# Side-chain swaps in a minibinder against a Flavobacteriaceae DUF4625 protein

The starting design was a 67-residue minibinder set against strands and loops of its target, a DUF4625 domain-containing protein from Flavobacteriaceae.

Starting design: MKFKEKELQKIVDKYFGGKLTLKAEDAFSKKYPDLEPFYQKNDKDPYDQVVIKDKKTGKFLIFKVKK

Target: MKTKLFIGLIAIALCTTSCKTTIPAMDSIDPTFFLKVTNVPDIEVDENFSDSNVVYLERDATFNILFSGKDDGGVQEVRWELPTNDVLEVVDDLPGNWVELPGTISMRTFRNQGDMSDPRSSILYGGEIIPRGNSLGVQDVVFTFTITDFNGNTTVKPITIRINPDRTEIGPR

Here is the predicted structure of the unmutated complex.
Amino acid sequence: MKTKLFIGLIAIALCTTSCKTTIPAMDSIDPTFFLKVTNVPDIEVDENFSDSNVVYLERDATFNILFSGKDDGGVQEVRWELPTNDVLEVVDDLPGNWVELPGTISMRTFRNQGDMSDPRSSILYGGEIIPRGNSLGVQDVVFTFTITDFNGNTTVKPITIRINPDRTEIGPR
Amino acid sequence: MKFKEKELQKIVDKYFGGKLTLKAEDAFSKKYPDLEPFYQKNDKDPYDQVVIKDKKTGKFLIFKVKK
């Protein structure tokens, strides 16, 4: 584990020499992110979404979600941490090269990885979800997205989803 | 959207059909600055997917592309 950090330092030093000749001084760019609920107008969030707002999703309604991590230097990995299926039903099998990692009693983790030999500027998820909740009324859950590029830059974005009986919108807590 | 869906499919096929790199995405973005491409690699099916966001309207369109 610690040896990989020292190897990373050596790689950074070599990159620094190349950066002085070919790369601008502002070469450390964090990945960007969006999430859109495509069957509902005006629900789209990105890495700048305020912690003072939540995404309201109506219980038992079907939503088509689309999200992606993006980075001009290539996306190494996108992770989606989400509630268990009894709280948030994920309708379809995981698309494309998405896989499920070991989870906890209360959290699932989906992951998709880029290929350094064939890098892409984005990694995408599309699918249907149905918020179920496991308590009556209002229940808050968190989607946490983690995007890593091949340069070691990382964006982590937690988004509160408010499962509720009758609202579908972005609004204050 | 400036393009008809059939026209946009042809553009997507030109840039993203077959083995593609970050260069193809960069070339697409320079030619079509109002469109933003997102690529989903799929090793299970005979095709991959490209999502195009129209930056002016916020509309998303989904296309299949040949690997």

All structures and binding effects here were computed, and none was tested experimentally.

The binder's first strand ran through the interface, placing Phe38 against target Phe34 and Leu124 and pairing Glu36 with target Lys70. The following loop reached target Gly96 and Asn97. The second helix lay beside target Pro119 to Ser121, while Phe60, on the third strand, covered target Phe34, Lys36 and Leu66. Each variant was made from the working design, the best one up to that point.

## Variant 1: Q40L, D43G and F60I

Q40L, D43G and F60I were examined together, and they greatly diminished predicted binding. Previously, binder Gln40 had rested on target Leu124, binder Asp43 had hydrogen-bonded to target Asn97, and binder Phe60 had met the patch around target Phe34. The variant could not be placed reliably. Glycine may have loosened the loop, but no swap could be blamed individually.

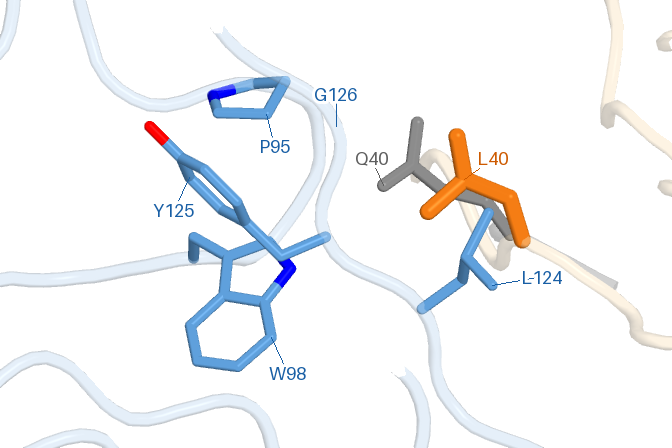
Q40L near target Trp98, Leu124 and Tyr125, with the old side chain gray, the new one orange and target residues blue. Only one of the repeated predictions is pictured each time, with dashes for its possible hydrogen bonds; the discussion ignores those that don't recur across predictions.

## Variant 2: D43T

Against the working design, the D43T variant ranked lower for predicted binding. The binder's loop aspartate had hydrogen-bonded to target Asn97 through both backbone and side chain. Threonine is polar but uncharged and branches near the backbone, which may have suited the loop less well. No dependable pose emerged to confirm this.

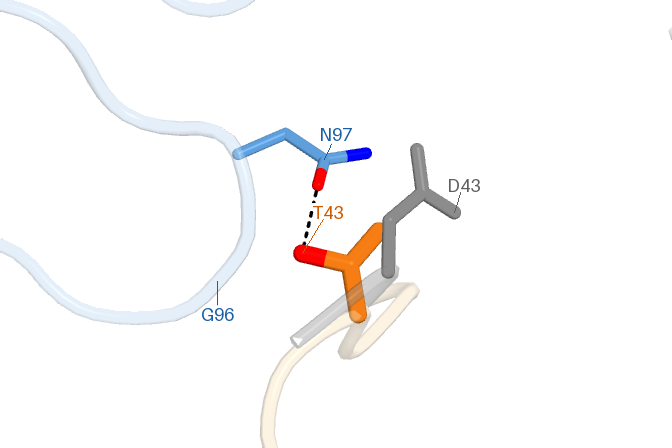
D43T beside target Gly96 and Asn97.

## Variant 3: E25A, Y39R and K44A

The variant carrying E25A, Y39R and K44A was assessed next, and its modeled binding was far weaker than the working design's. Binder Glu25, Tyr39 and Lys44 had hydrogen-bonded to target Ser121, Ser122 and Gly96, respectively. Alanine cannot make side-chain hydrogen bonds, and arginine put positive charge where tyrosine had leaned on target Arg120. Either effect could have contributed, although the new arrangement was uncertain.

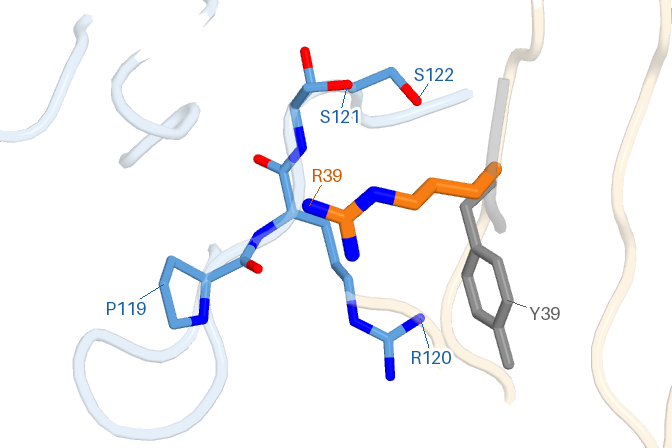
Y39R laid onto the earlier pose, near target Pro119, Arg120, Ser121 and Ser122.

## Variant 4: D43L

After D43L, the binder was expected to bind more loosely. Leucine resembles aspartate in outline but has no side-chain oxygen to bond with target Asn97. The loss of that carboxylate was a plausible cause, though the complex could not be modeled with confidence.

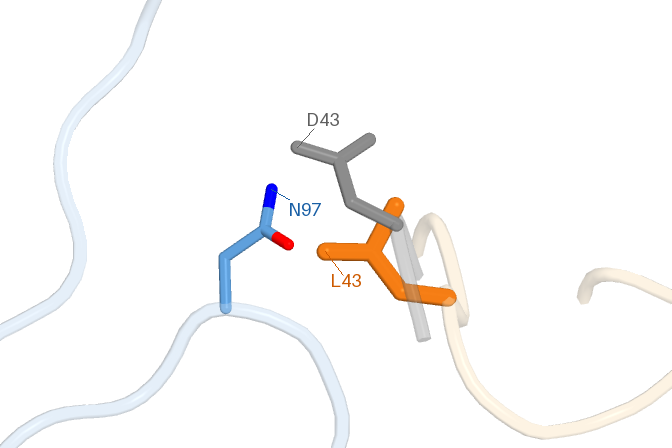
D43L beside target Asn97.

## Variant 5: N42H

When N42H was examined, predicted binding was essentially unaffected. Histidine lay against target Gly96 just as asparagine had, suggesting that this binder loop position had room for a larger polar group. The swap was not kept.

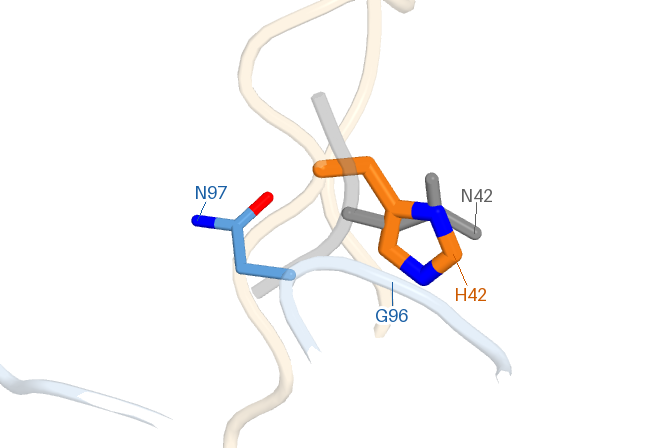
N42H near target Gly96 and Asn97.

## Variant 6: L20P and F60Y

Compared with the working design, the variant with L20P and F60Y ranked higher for modeled binding, and both swaps were carried forward. In a binder loop, Pro20 kept leucine's contact with target Arg120 and added a backbone hydrogen bond to it. Binder Tyr60 covered the same target residues as phenylalanine. Elsewhere, binder Lys44 settled against target Gly96, while binder Leu22 left target Gly73. Proline may have steadied its loop, but the swaps were not tested separately.

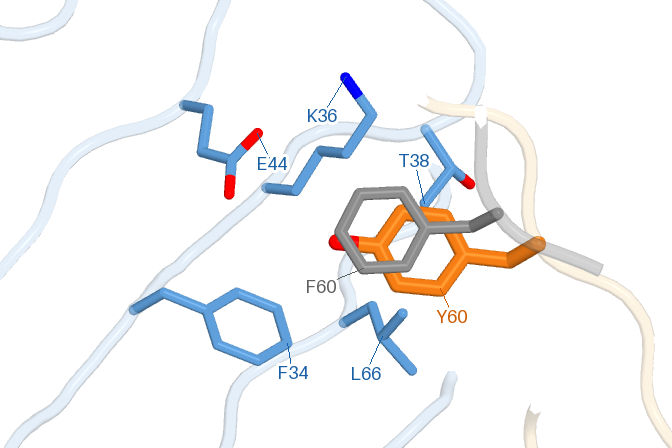
F60Y among target Phe34, Lys36 and Leu66.

## Variant 7: E25R, N42F and Y60F

For the combination of E25R, N42F and Y60F, computed binding was far weaker than that of the working design. The swaps reversed the charge facing target Ser121, put a nonpolar ring at the position next to target Gly96, and removed the hydroxyl from binder Tyr60. With no trustworthy pose, disruption of the hydrogen bonds to target Ser121 was only one possible explanation.

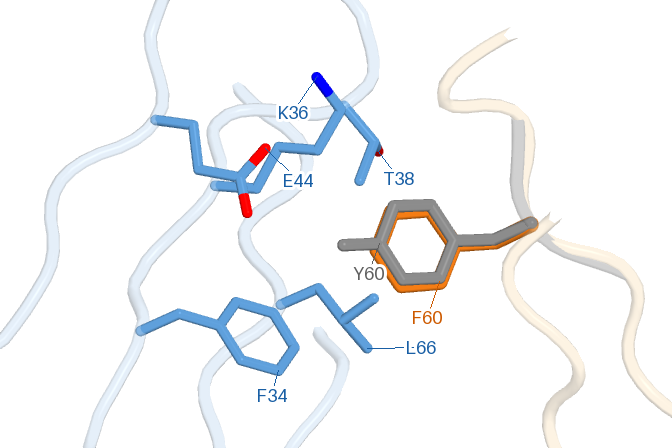
Y60F laid onto the earlier pose, near target Phe34, Lys36 and Leu66.

## Variant 8: T21I, Q40E and K53F

After T21I, Q40E and K53F, the binder was predicted to bind much more tightly, and this variant became the working design. On the binder's second helix, Thr21 had only grazed target Arg120, whereas isoleucine nestled against target Asp118 and Arg120 and hydrogen-bonded to the aspartate through its own backbone. Binder Glu40 kept glutamine's bond to the backbone of target Leu124, gave up target Ser122 and Ile123, and formed a salt bridge with target Arg120. On the second strand, binder Phe53 traded lysine's salt bridge with target Glu44 for packing against target Lys36.

Target Arg120 also gained a bond from the backbone of binder Tyr39 while losing binder Pro20. A closer fit of shape and charge around this arginine probably helped, although the credit belonged to the swaps as a group.

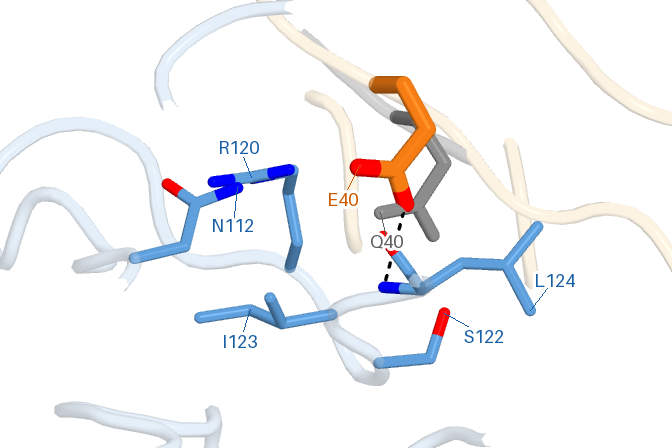
Q40E near target Arg120, Ser122, Ile123 and Leu124.

## Variant 9: D43T

D43T was examined in this new background, and it diminished predicted binding. Threonine reproduced aspartate's contacts with target Asn97, so those did not explain the result. However, binder Asn42 lost touch with target Gly96, and binder Glu40 lost its bond to the backbone of target Leu124. Aspartate may therefore have helped position its neighbors.

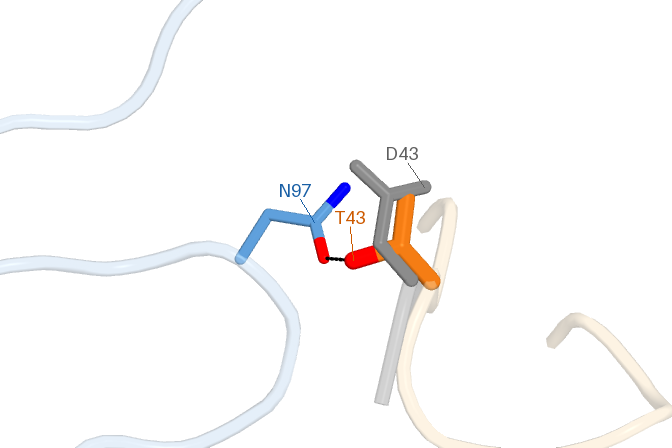
D43T next to target Asn97.

## Variant 10: E25Y

Benchmarked against the working design, the E25Y variant ranked far lower for computed binding. From the binder's second helix, glutamate had hydrogen-bonded to both the backbone and side chain of target Ser121. Tyrosine still touched the serine but made neither bond, suggesting that packing alone could not replace a well-placed carboxylate.

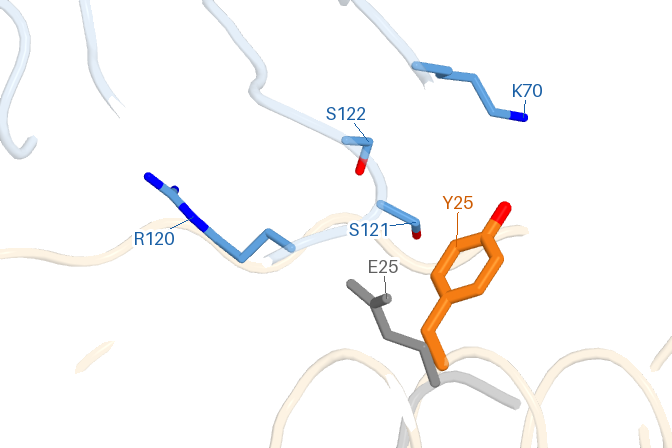
E25Y near target Lys70, Arg120, Ser121 and Ser122.

## Variant 11: E25D

The E25D variant was then assessed, and its predicted binding was far weaker than the working design's. Aspartate keeps the charge but is one methylene shorter. No reliable complex was obtained, but the result suggested that the carboxylate needed glutamate's length to reach target Ser121.

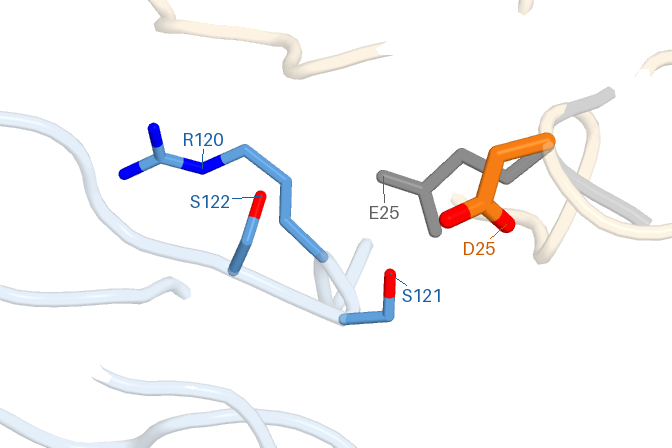
E25D laid onto the earlier pose, beside target Arg120, Ser121 and Ser122.

## Variant 12: P20L, E25D and E40N

After P20L, E25D and E40N, the binder was expected to bind far more loosely, and its placement was unresolved. Binder Pro20 had only brushed target Asp118, while E40N removed the charge that paired with target Arg120. Because shortening binder Glu25 had been so costly alone, little could be learned about the other swaps.

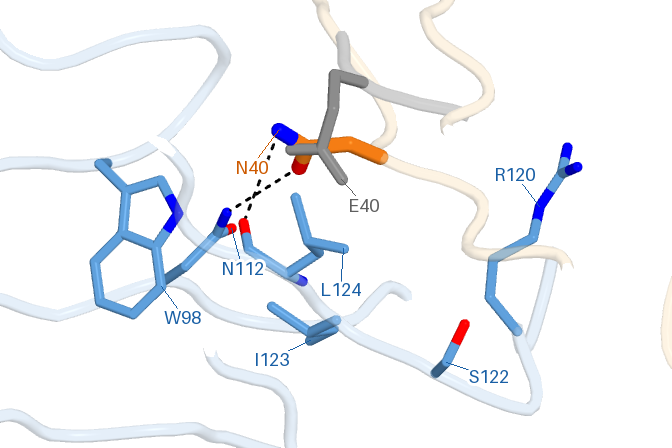
E40N near target Arg120, Ser122 and Leu124.

## Variant 13: I62P

I62P was examined alone, and it enhanced predicted binding, so it joined the working design. Neither residue at this third-strand position touched the target steadily. Nearby, however, binder Tyr60 gained a hydrogen bond and packing with target Lys36, and the backbone of binder Lys41 bonded to target Asn97. Proline often disrupts strands, but here its constrained backbone may have repositioned other residues favorably.

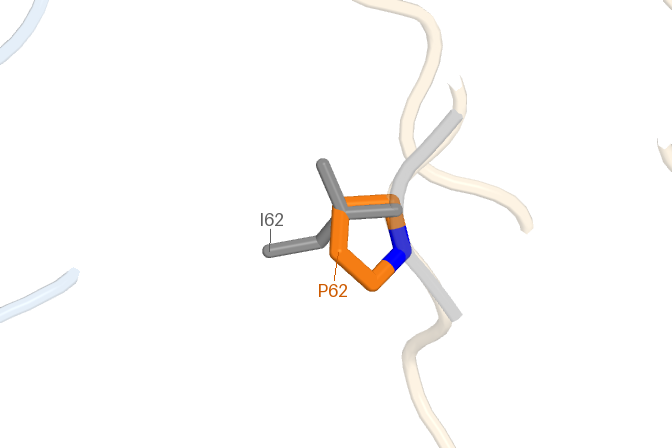
I62P, with no target residue close enough to be drawn.

## Variant 14: N42L

Set against the working design, the N42L variant ranked far lower for predicted binding and yielded no convincing pose. Binder Asn42 had merely rested on target Gly96, which did not explain so large a loss. Since histidine had been tolerated earlier, the loop may have needed a polar side chain here.

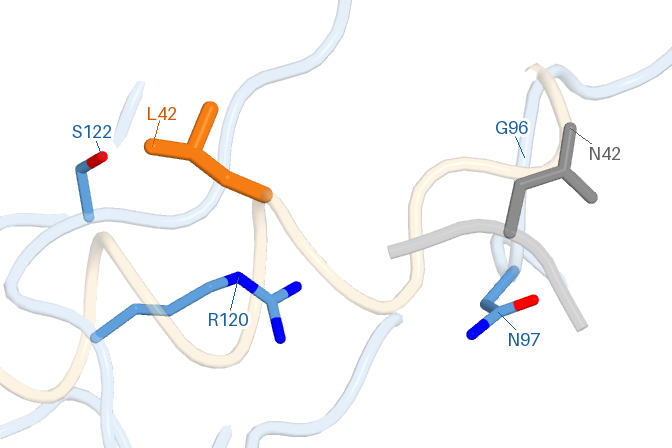
N42L laid onto the earlier pose, near target Gly96, Asn97, Arg120 and Ser122.

## Variant 15: I21T, E40Q and Y60M

For the variant combining I21T, E40Q and Y60M, modeled binding was far weaker than that of the working design. Binder Thr21 lost isoleucine's hold on target Asp118 and Arg120. Binder Gln40 and Met60 still touched target Leu124 and Lys36, respectively, but without hydrogen bonds. Backbone bonds from binder Leu22 to target Pro119 and from binder Tyr39 to target Arg120 also vanished. New contacts, including those with target Lys70 and Gly73, apparently did not compensate.

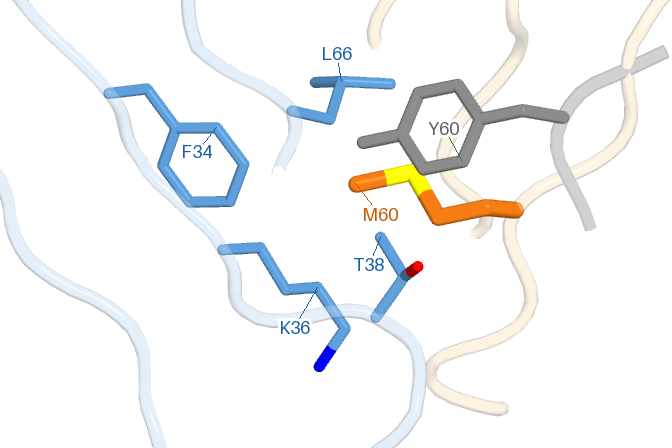
Y60M among target Phe34, Lys36, Thr38 and Leu66.

## Variant 16: I21L, L22W and F38M

After I21L, L22W and F38M, the binder was predicted to bind more loosely. Binder Leu21 preserved isoleucine's contacts, but Trp22 abandoned target Pro119 to Ser121 for target Thr21, Thr22 and Ile23. Binder Met38 kept target Phe34 and Ser122 but lost target Leu124, and binder Tyr39 and Lys41 no longer leaned on target Arg120. These losses seemingly outweighed gains such as a salt bridge from binder Lys41 to target Asp118. Tryptophan may have been too bulky, though its effect was not isolated.

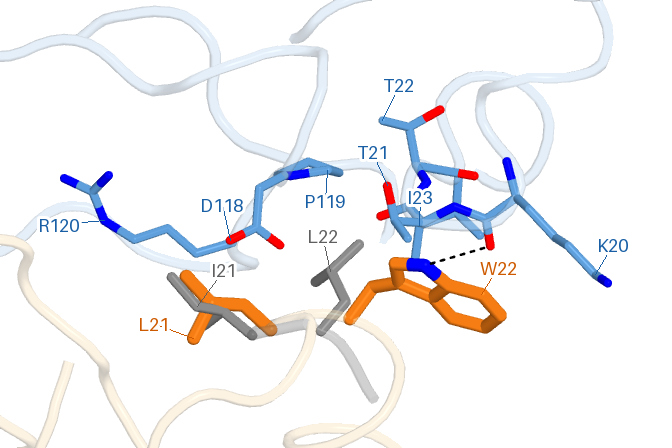
L22W and I21L with target Lys20 to Ile23 and Asp118 to Arg120.

## The final design and what the target favored

The best design carried L20P, T21I, Q40E, K53F, F60Y and I62P. Its interface was modeled confidently, and its predicted binding was far better than at the start.

Final design: MKFKEKELQKIVDKYFGGKPILKAEDAFSKKYPDLEPFYEKNDKDPYDQVVIFDKKTGKYLPFKVKK

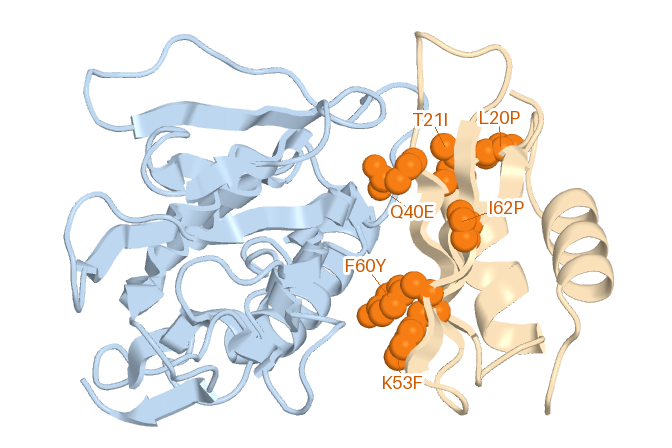
The final complex, with the target pale blue, the binder pale orange and side chains that differ from the start as orange spheres.

The predictions favored a binder that closely followed target Asp118 to Leu124. On the binder's second helix, this meant aliphatic side chains at positions 21 and 22 and, most clearly, glutamate at 25 to reach target Ser121. On its first strand, Phe38 and Tyr39 supplied aromatic packing, while Glu40 bonded to the backbone of target Leu124. The binder loop facing target Gly96 and Asn97 fared best with a polar residue at 42 and aspartate at 43. Binder Tyr60 offered target Lys36 both a ring and a hydroxyl, apparently aided by proline at 62. The preferences at binder positions 21, 22, 38 to 40 and 60 came from combined swaps and were less certain.

The predictions disfavored shortening binder Glu25 or making it aromatic, placing leucine at 42 or 43, and substituting threonine for Asp43, even where its direct contacts survived.